Client: The target is a DUF1579 domain-containing protein from Cytophagales.

Target sequence: MKQFSKILFVAIFLGSFMLSSQASAQVTWKKPLHFLYKGTMTGNGKTLYITMGFYWDNNDGKVAGEYYYGSGKNGTIDFDGYYNAKTKTLAVSEFITNDNGERRYVRNTFEGKSAGGWYKGRFIIESEKKVYNFAVKLIKVYKR

Starting binder: MDEEELTPEEVFEIIDLSEELLEISPEFKETLKKMFEHFRENDEENYEDFLIAITITAYAAEEENPGQKEMLKDEAKDIFEALYKKYLKQ

Predicted starting complex, target first:
């Protein structure tokens, strides 16, 4: 899979200059970029390992994704939110999708800065009035 | 399959593109080449981070949506600048 992506990547890279001089007759489809982060949450004498995946939406600033603890055996947790490129702030809130497709937001929120390949800040569990510090590092960027 | 590594030649090609794409000086472009060689030989963690920034640069080159293209360019520059600060301390 990555071998085909690398070949397509190089071909698109070289071919983009050839296509820039033509009027485009078609909408270019692109798959969302995935940003994969790994790191920790710390608080109350505990360290928890997390993996966070972000999917860029084509809308300006909107992000969505999922995260999991440890190996992920307990499943993934969905989130969405907003990235402000001017301040480098990235805030996301957990949600559950009900049977009719509506999202119900749980008051568990990551709030922080995304810069230099790091996303760092506070994870807030409002119902328990707990705050954890988190730091996750970008380890991979890819298209599905 | 997913672990095929970019060749140094491919990395240099993307760095050469980055002068115009990322609007960096010719001097910083040459610095990126030195950083690549240094990290590849001496610092695997920062080497991996460098390759991530290279990958983002290449995705920025193919991106047609102007807002997303600018976001990718900013992200790549931000990572290169963070790595440059680490490079200066070595």
């Amino acid at each position: 899979m990555k071998q085909f992506s690398k070949i397509l990547f190089v071909a698109i890279f070289l071919g983009s200059f050839m296509l820039s001089s033509q009027a485009s007759a078609q909408v270019t489809w692109k798959k969302p970029l995935h940003f994969l982060y790994k790191g920790t949450m710390t608080g109350n004498g505990k360290t928890l390992y997390i993996t966070m995946g972000f999917y860029w939406d084509n809308n300006d600033g909107k992000v969505a994704g999922e995260y999991y603890y440890g190996s992920g055996k307990n499943g993934t947790i969905d989130f969405d939110g907003y990235y402000n490129a001017k301040t480098k702030t990235l805030a996301v809130s957990e949600f559950i999708t009900n049977d009719n497709g509506e999202r119900r937001y749980v008051r568990n929120t990551f709030e922080g800065k995304s810069a230099g390949g790091w996303y760092k800040g506070r994870f807030i569990i409002e119902s328990e009035k707990k705050v954890y510090n988190f730091a996750v590092k970008l380890i991979k960027v890819y298209k599905r | 399959m997913d672990e095929e590594e970019l060749t140094p030649e491919e990395v240099f090609e993307i760095i050469d593109l980055s002068e115009e794409l990322l609007e960096i000086s010719p001097e910083f472009k040459e610095t990126l080449k030195k950083m690549f060689e240094h990290f590849r030989e001496n610092d695997e963690e920062n080497y991996e981070d460098f390759l991530i920034a290279i990958t983002i640069t290449a995705y920025a080159a193919e991106e047609e949506n102007p807002g997303q293209k600018e976001m990718l360019k900013d992200e790549a520059k931000d990572i290169f600048e963070a790595l440059y600060k680490k490079y200066l301390k070595q």

All structures and binding effects here are computed, not measured.

In the model, does E45→K + I56→F + Q68→E in the binder tighten or loosen the complex?

Consultant: It loosens the modelled complex greatly. Originally, E45 forms a salt bridge with target K137, I56 packs on target V141, and Q68 hydrogen-bonds to the backbone of target N58. The variant has no reliable pose, so its contacts are unknown and no single change can be blamed.

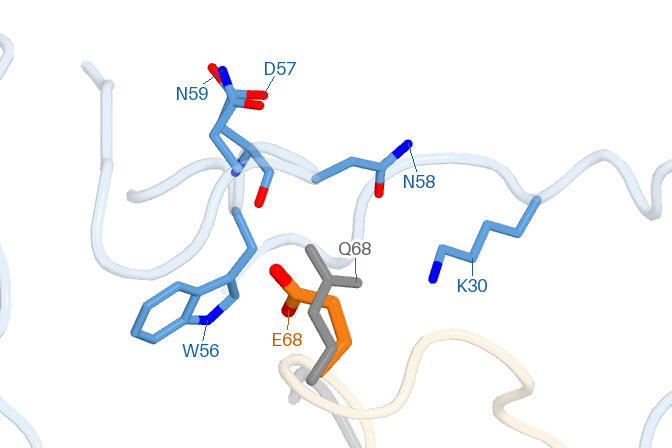
Q68→E overlaid on the earlier pose near target W56 and N58, with the old side chain gray, the new one orange and target residues blue. Here and below, any dashes link polar atoms that lie close in one sampled model; the text counts only contacts that most of the models share.

Client: How does predicted affinity respond to E10→Q?

Consultant: It falls. Neither residue at this helix 1 position holds a target contact. The binder shifts, bringing M71 against target Y83 and L72 against target F35, but that doesn't explain the decline.

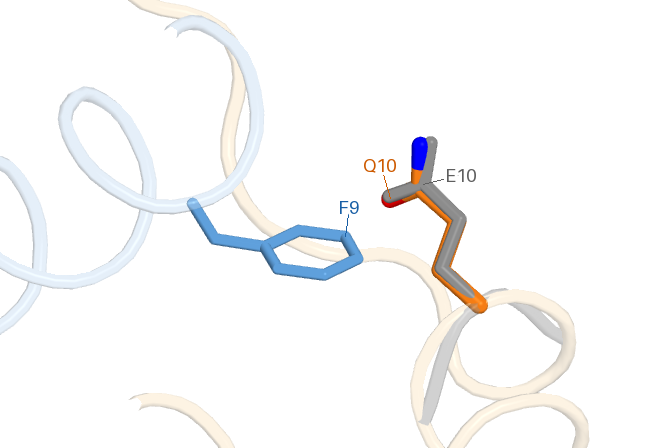
E10→Q near target F9, with the old binder overlaid on the new pose.

Client: Would A58→M + E64→Q + M71→S be a predicted gain or loss for binding?

Consultant: A loss. The pose moves, M58 reaches target I7 and D78 pairs with target K88, while position 64 stays unengaged. However, serine gives up M71's packing on target W56, and losing that hydrophobic contact may be the cost.

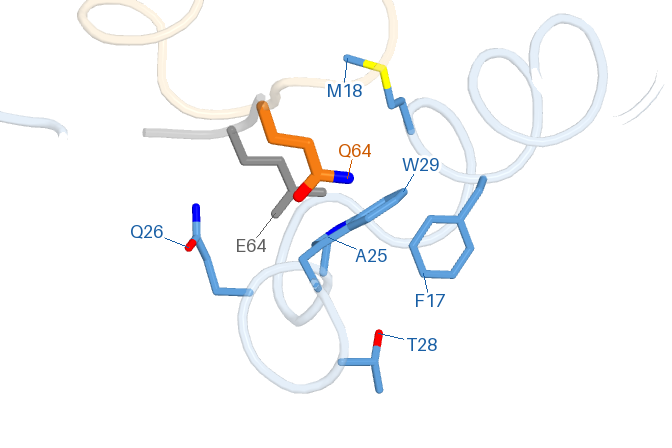
E64→Q near target Q26, T28 and W29.

Client: Relative to the running best, is E4→R + E5→Q + I79→A expected to bind more tightly or loosely?

Consultant: More loosely. Positions 4 and 5 lose only glancing contact with target K6. I79 in helix 4 rests on the target's G116 and G117 loop, whereas alanine just grazes G116. In the shifted pose, D78 loses its hydrogen bond to the G116 backbone but pairs with target K88, and E75 bonds to target Y83. Poorer loop coverage may outweigh those additions.

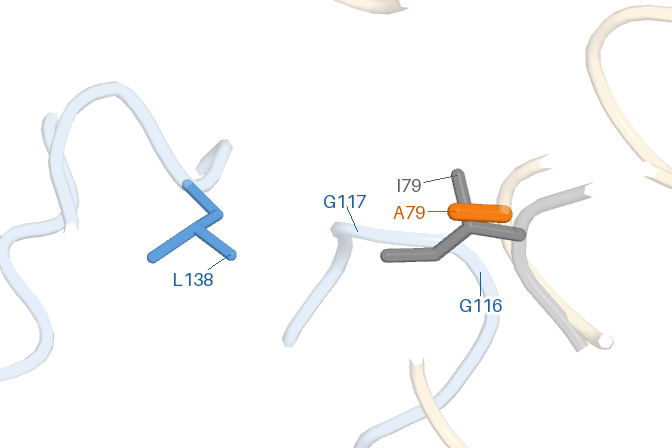
I79→A beside target G116, G117 and L138.

Client: Does E62→D + E63→Q + L72→F tighten or loosen the modelled complex?

Consultant: It loosens it sharply. E62 and E63 originally form salt bridges with target K143 and K30, and L72 packs on target L33. Shortening one acid, neutralizing another or enlarging the leucine could each matter, but no dependable pose emerges to distinguish them.

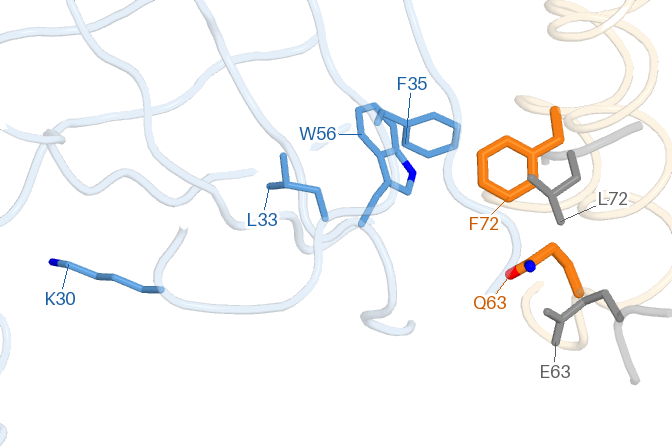
L72→F and E63→Q near target K30, L33, F35 and W56.

Client: What happens to predicted affinity with E10→K + L51→K + M71→F?

Consultant: It rises, and this becomes the running best, carrying all three changes forward. Positions 10 and 51 hold no target contact before or after. Where M71 in helix 4 meets only target W56, phenylalanine packs on F35, W56 and Y83. A ring suiting this aromatic patch is a plausible cause, though not isolated here. The pose also shifts, pairing D78 with target K88.

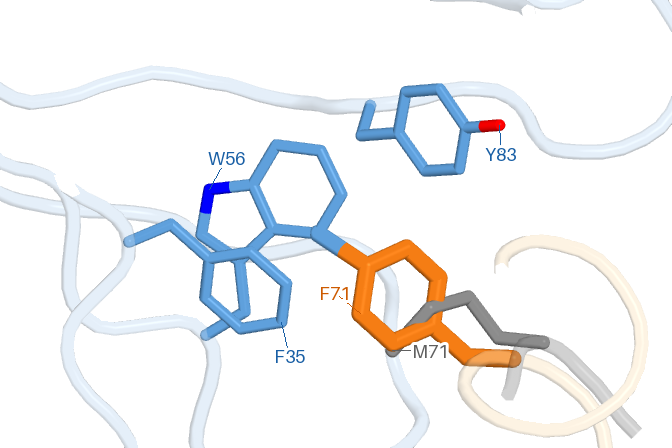
M71→F among target F35, W56 and Y83.

Client: Would E13→Q + N65→T + I79→A be a computed gain or loss?

Consultant: A loss. Position 13 stays off the interface, threonine loses N65's hydrogen bond to target N59, and alanine loses I79's hold on the target's glycine loop. Both variants containing I79→A fare worse, suggesting that this loop needs a larger side chain against it.

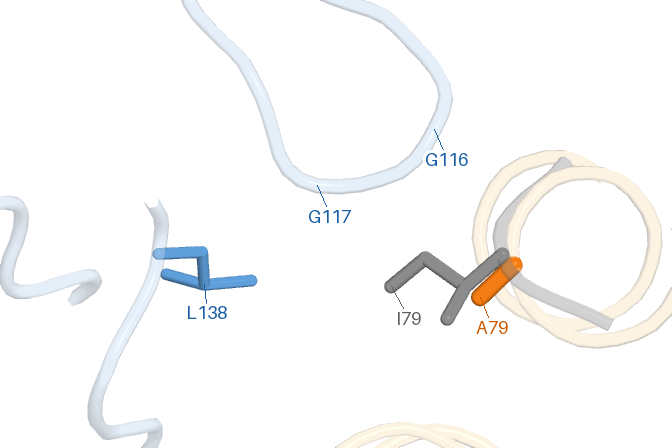
I79→A near target G116, G117 and L138.

Client: Is I52→F + G67→R + E75→D a tighter or looser binder in the predictions?

Consultant: Much looser, with no trustworthy pose. Beforehand, I52 in helix 3 packs on target L138 and I139, G67 makes no steady contact, and E75 brushes target Y83 and S114. Phenylalanine might crowd the target strand, but the other changes remain suspects.

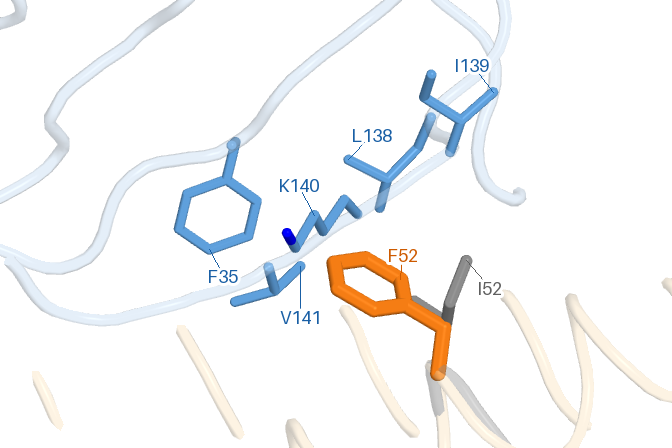
I52→F overlaid on the earlier pose beside target L138 and I139.

Client: In the model, does K10→Q tighten or loosen the complex?

Consultant: Neither; it holds about as well, despite a shifted pose. Neither residue engages the target, and the lysine itself seems unnecessary for the earlier improvement. The running best keeps K10.

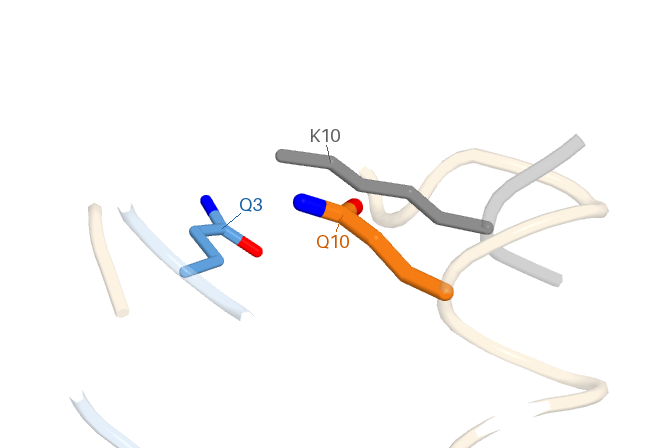
K10→Q near target Q3.

Client: Describe the predicted affinity after E45→L + L72→F + I79→V.

Consultant: It falls steeply. The changes affect the salt bridge to target K137 and the packing on target L33 and the glycine loop, and no reliable pose remains. L72→F appears in two such variants, so excess bulk there is a reasonable but unproven explanation.

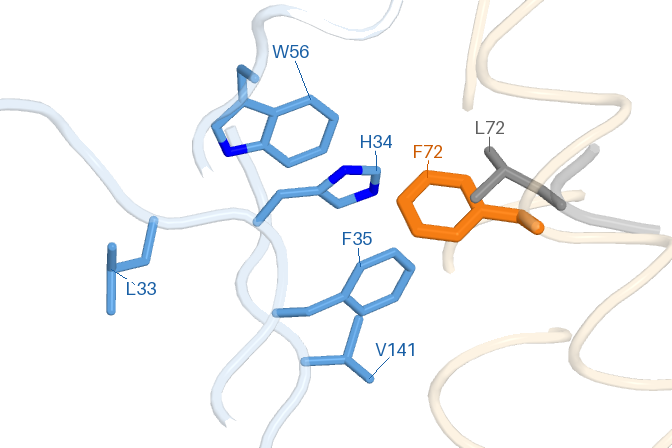
L72→F near target L33, F35 and W56.

Client: Would Y59→F be a gain or a loss in the model?

Consultant: Neither one. Y59 in helix 3 packs on target L33, V141 and K143. Phenylalanine keeps these and also touches Y142, so the hydroxyl appears dispensable.

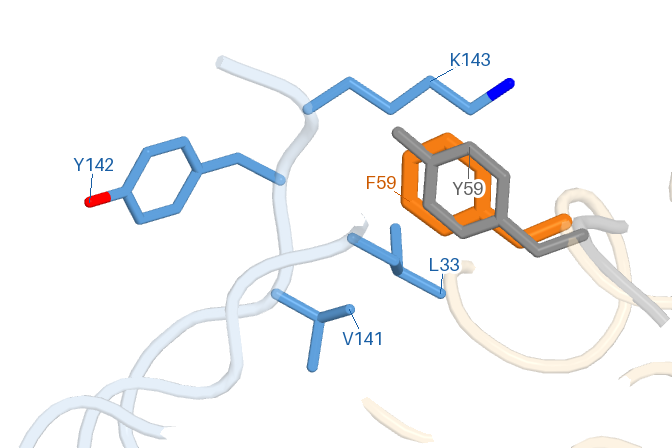
Y59→F against target L33, V141, Y142 and K143.

Client: Is G67→N predicted to bind more tightly or loosely than the running best?

Consultant: About the same. Glycine, early in helix 4, has no steady contact, and asparagine only skims target N58, apparently too lightly to matter.

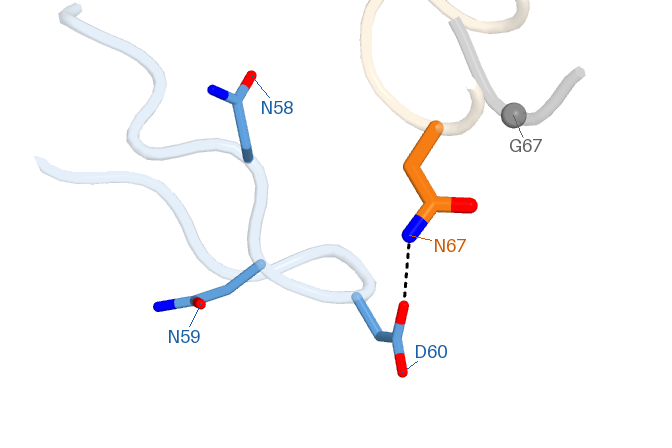
G67→N near target N58, N59 and D60.

Client: Does E45→K alone tighten or loosen the computed complex?

Consultant: Neither, appreciably. The salt bridge from helix 3 to target K137 gives way to a faint touch, so it seems expendable, perhaps because binder D49 also pairs with that lysine. This points toward I56→F or Q68→E in the first variant, although the background differs.

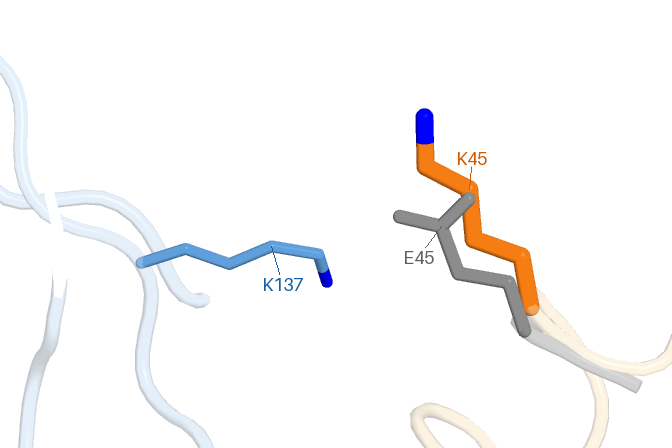
E45→K beside target K137.

Client: How does N65→D affect predicted affinity?

Consultant: It holds steady. Binder loop residue N65 hydrogen-bonds to target N59, while aspartate hardly reaches it. That bond evidently adds little, which strengthens the case against I79→A in the variant that also changed N65.

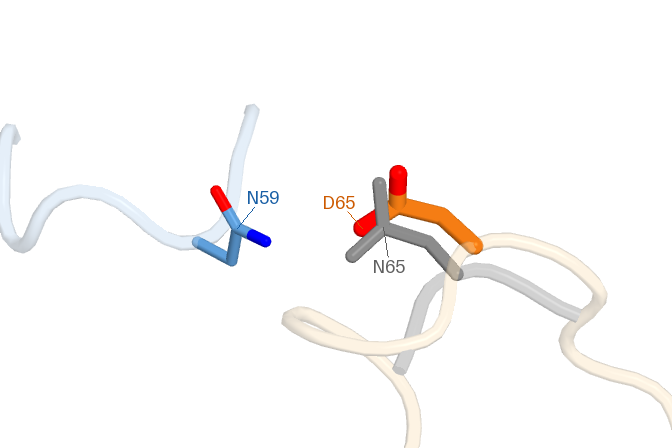
N65→D beside target N59.

Client: Would E13→K be an expected gain or loss for binding?

Consultant: Neither one. This helix 1 position has no lasting target contact with either charge. Binder Q68 picks up packing on target W56, without evident benefit.

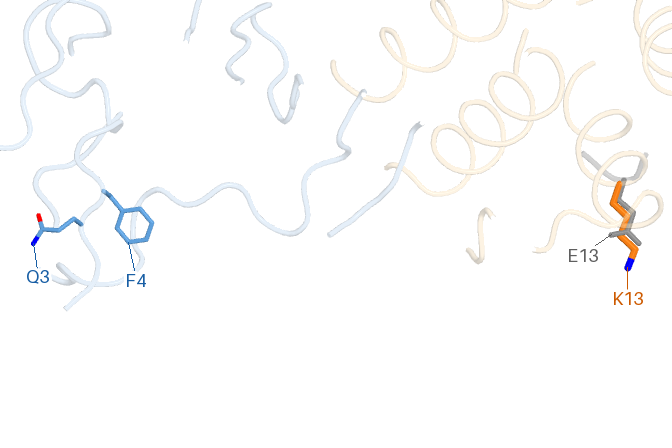
E13→K near target Q3 and F4.

Client: Compared with the running best, is Y59→L modelled as tighter or looser?

Consultant: Far looser. Leucine still meets target L33, V141 and K143, and L72 even gains target F35, so the contact partners don't explain it. Since phenylalanine is tolerated, the site probably needs a broad, flat ring, which a branched side chain cannot imitate.

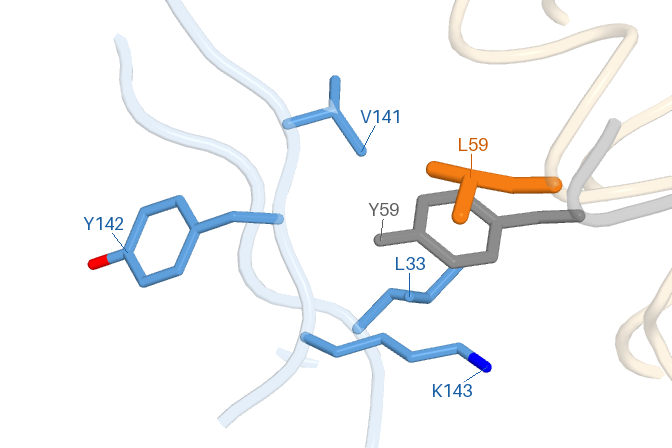
Y59→L against target L33, V141, Y142 and K143.

Client: Does F71→Y tighten or loosen the modelled complex?

Consultant: Neither; it is essentially unchanged. Both rings pack on target F35, W56 and Y83, and L72 adds contact with F35. The patch seems to accept either ring, with no reward for the hydroxyl.

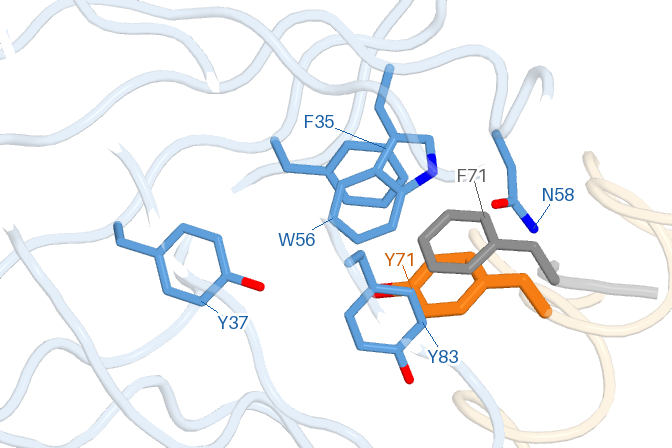
F71→Y among target F35, W56 and Y83.

Client: What does E75→M do to predicted affinity?

Consultant: It rises, making this the new running best. Glutamate in helix 4 only brushes target Y83 and S114, whereas methionine packs on target F35, as L72 now does too. A flexible nonpolar chain probably suits that aromatic surface better than a charge. The gain comes despite D78 losing its salt bridge to target K88 and I79 losing contact with target G116.

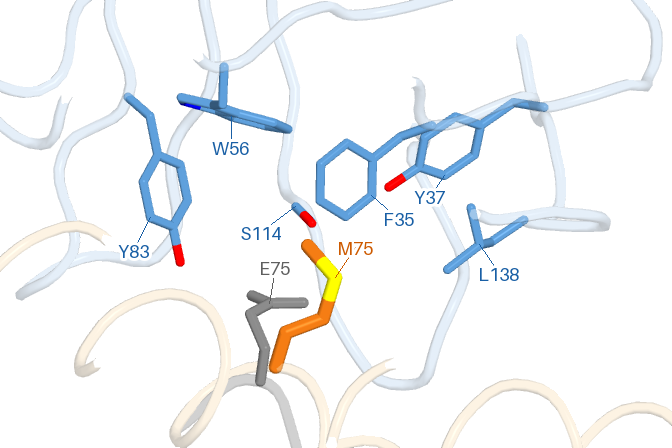
E75→M near target F35, Y83 and S114.

Client: Would E62→D + Q68→I + F71→V be a predicted gain or loss?

Consultant: A loss. Aspartate loses E62's salt bridge to target K143. Isoleucine packs on target N58 but cannot replace Q68's hydrogen bond to the backbone of target W56. Valine keeps target W56 and Y83 but misses F35. Any of these could contribute, and a new pairing of D74 with target K88 doesn't compensate.

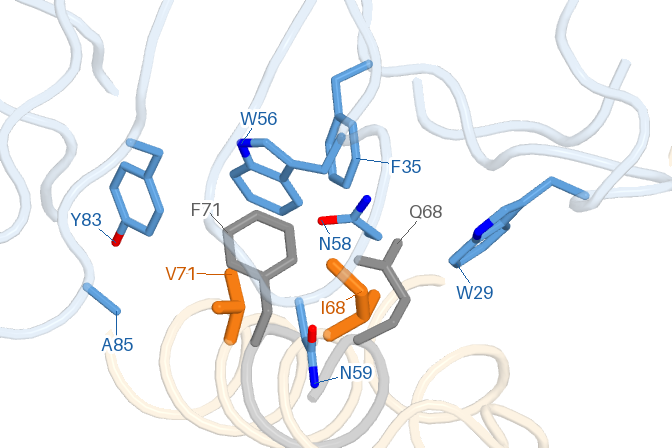
Q68→I and F71→V near target F35, W56, N58 and Y83.

Client: Which design is best overall?

Consultant: The one carrying E10→K + L51→K + M71→F + E75→M, which is predicted to bind far better than the start.

Final binder: MDEEELTPEKVFEIIDLSEELLEISPEFKETLKKMFEHFRENDEENYEDFKIAITITAYAAEEENPGQKEFLKDMAKDIFEALYKKYLKQ

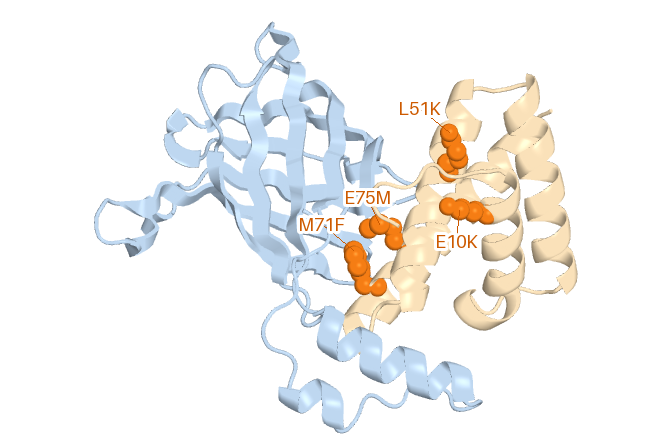
The final complex, with the target pale blue, the binder pale orange and side chains that differ from the start as orange spheres.

Client: What does this target want from a binder?

Consultant: The predictions favor nonpolar packing from helices 3 and 4. Position 59 wants tyrosine or phenylalanine against target L33, V141, Y142 and K143. Position 71 takes either ring against target F35, W56 and Y83, with methionine at 75 and leucine at 72 also covering F35. Binder I52 and I56 line the target strand from L138 to V141, and I79 rests on target G117.

Around this core, the best model keeps binder D49 paired with target K137, E62 with target K143, and Q68 and D78 bonded to the target backbone, though none is tested alone. The polar contacts of binder E45 and N65 appear optional.

The clearest thing to avoid is leucine at 59. On weaker evidence from combined changes, the predictions also disfavor small side chains at 71 and 79, aspartate at 62, and phenylalanine at 52, 56 or 72.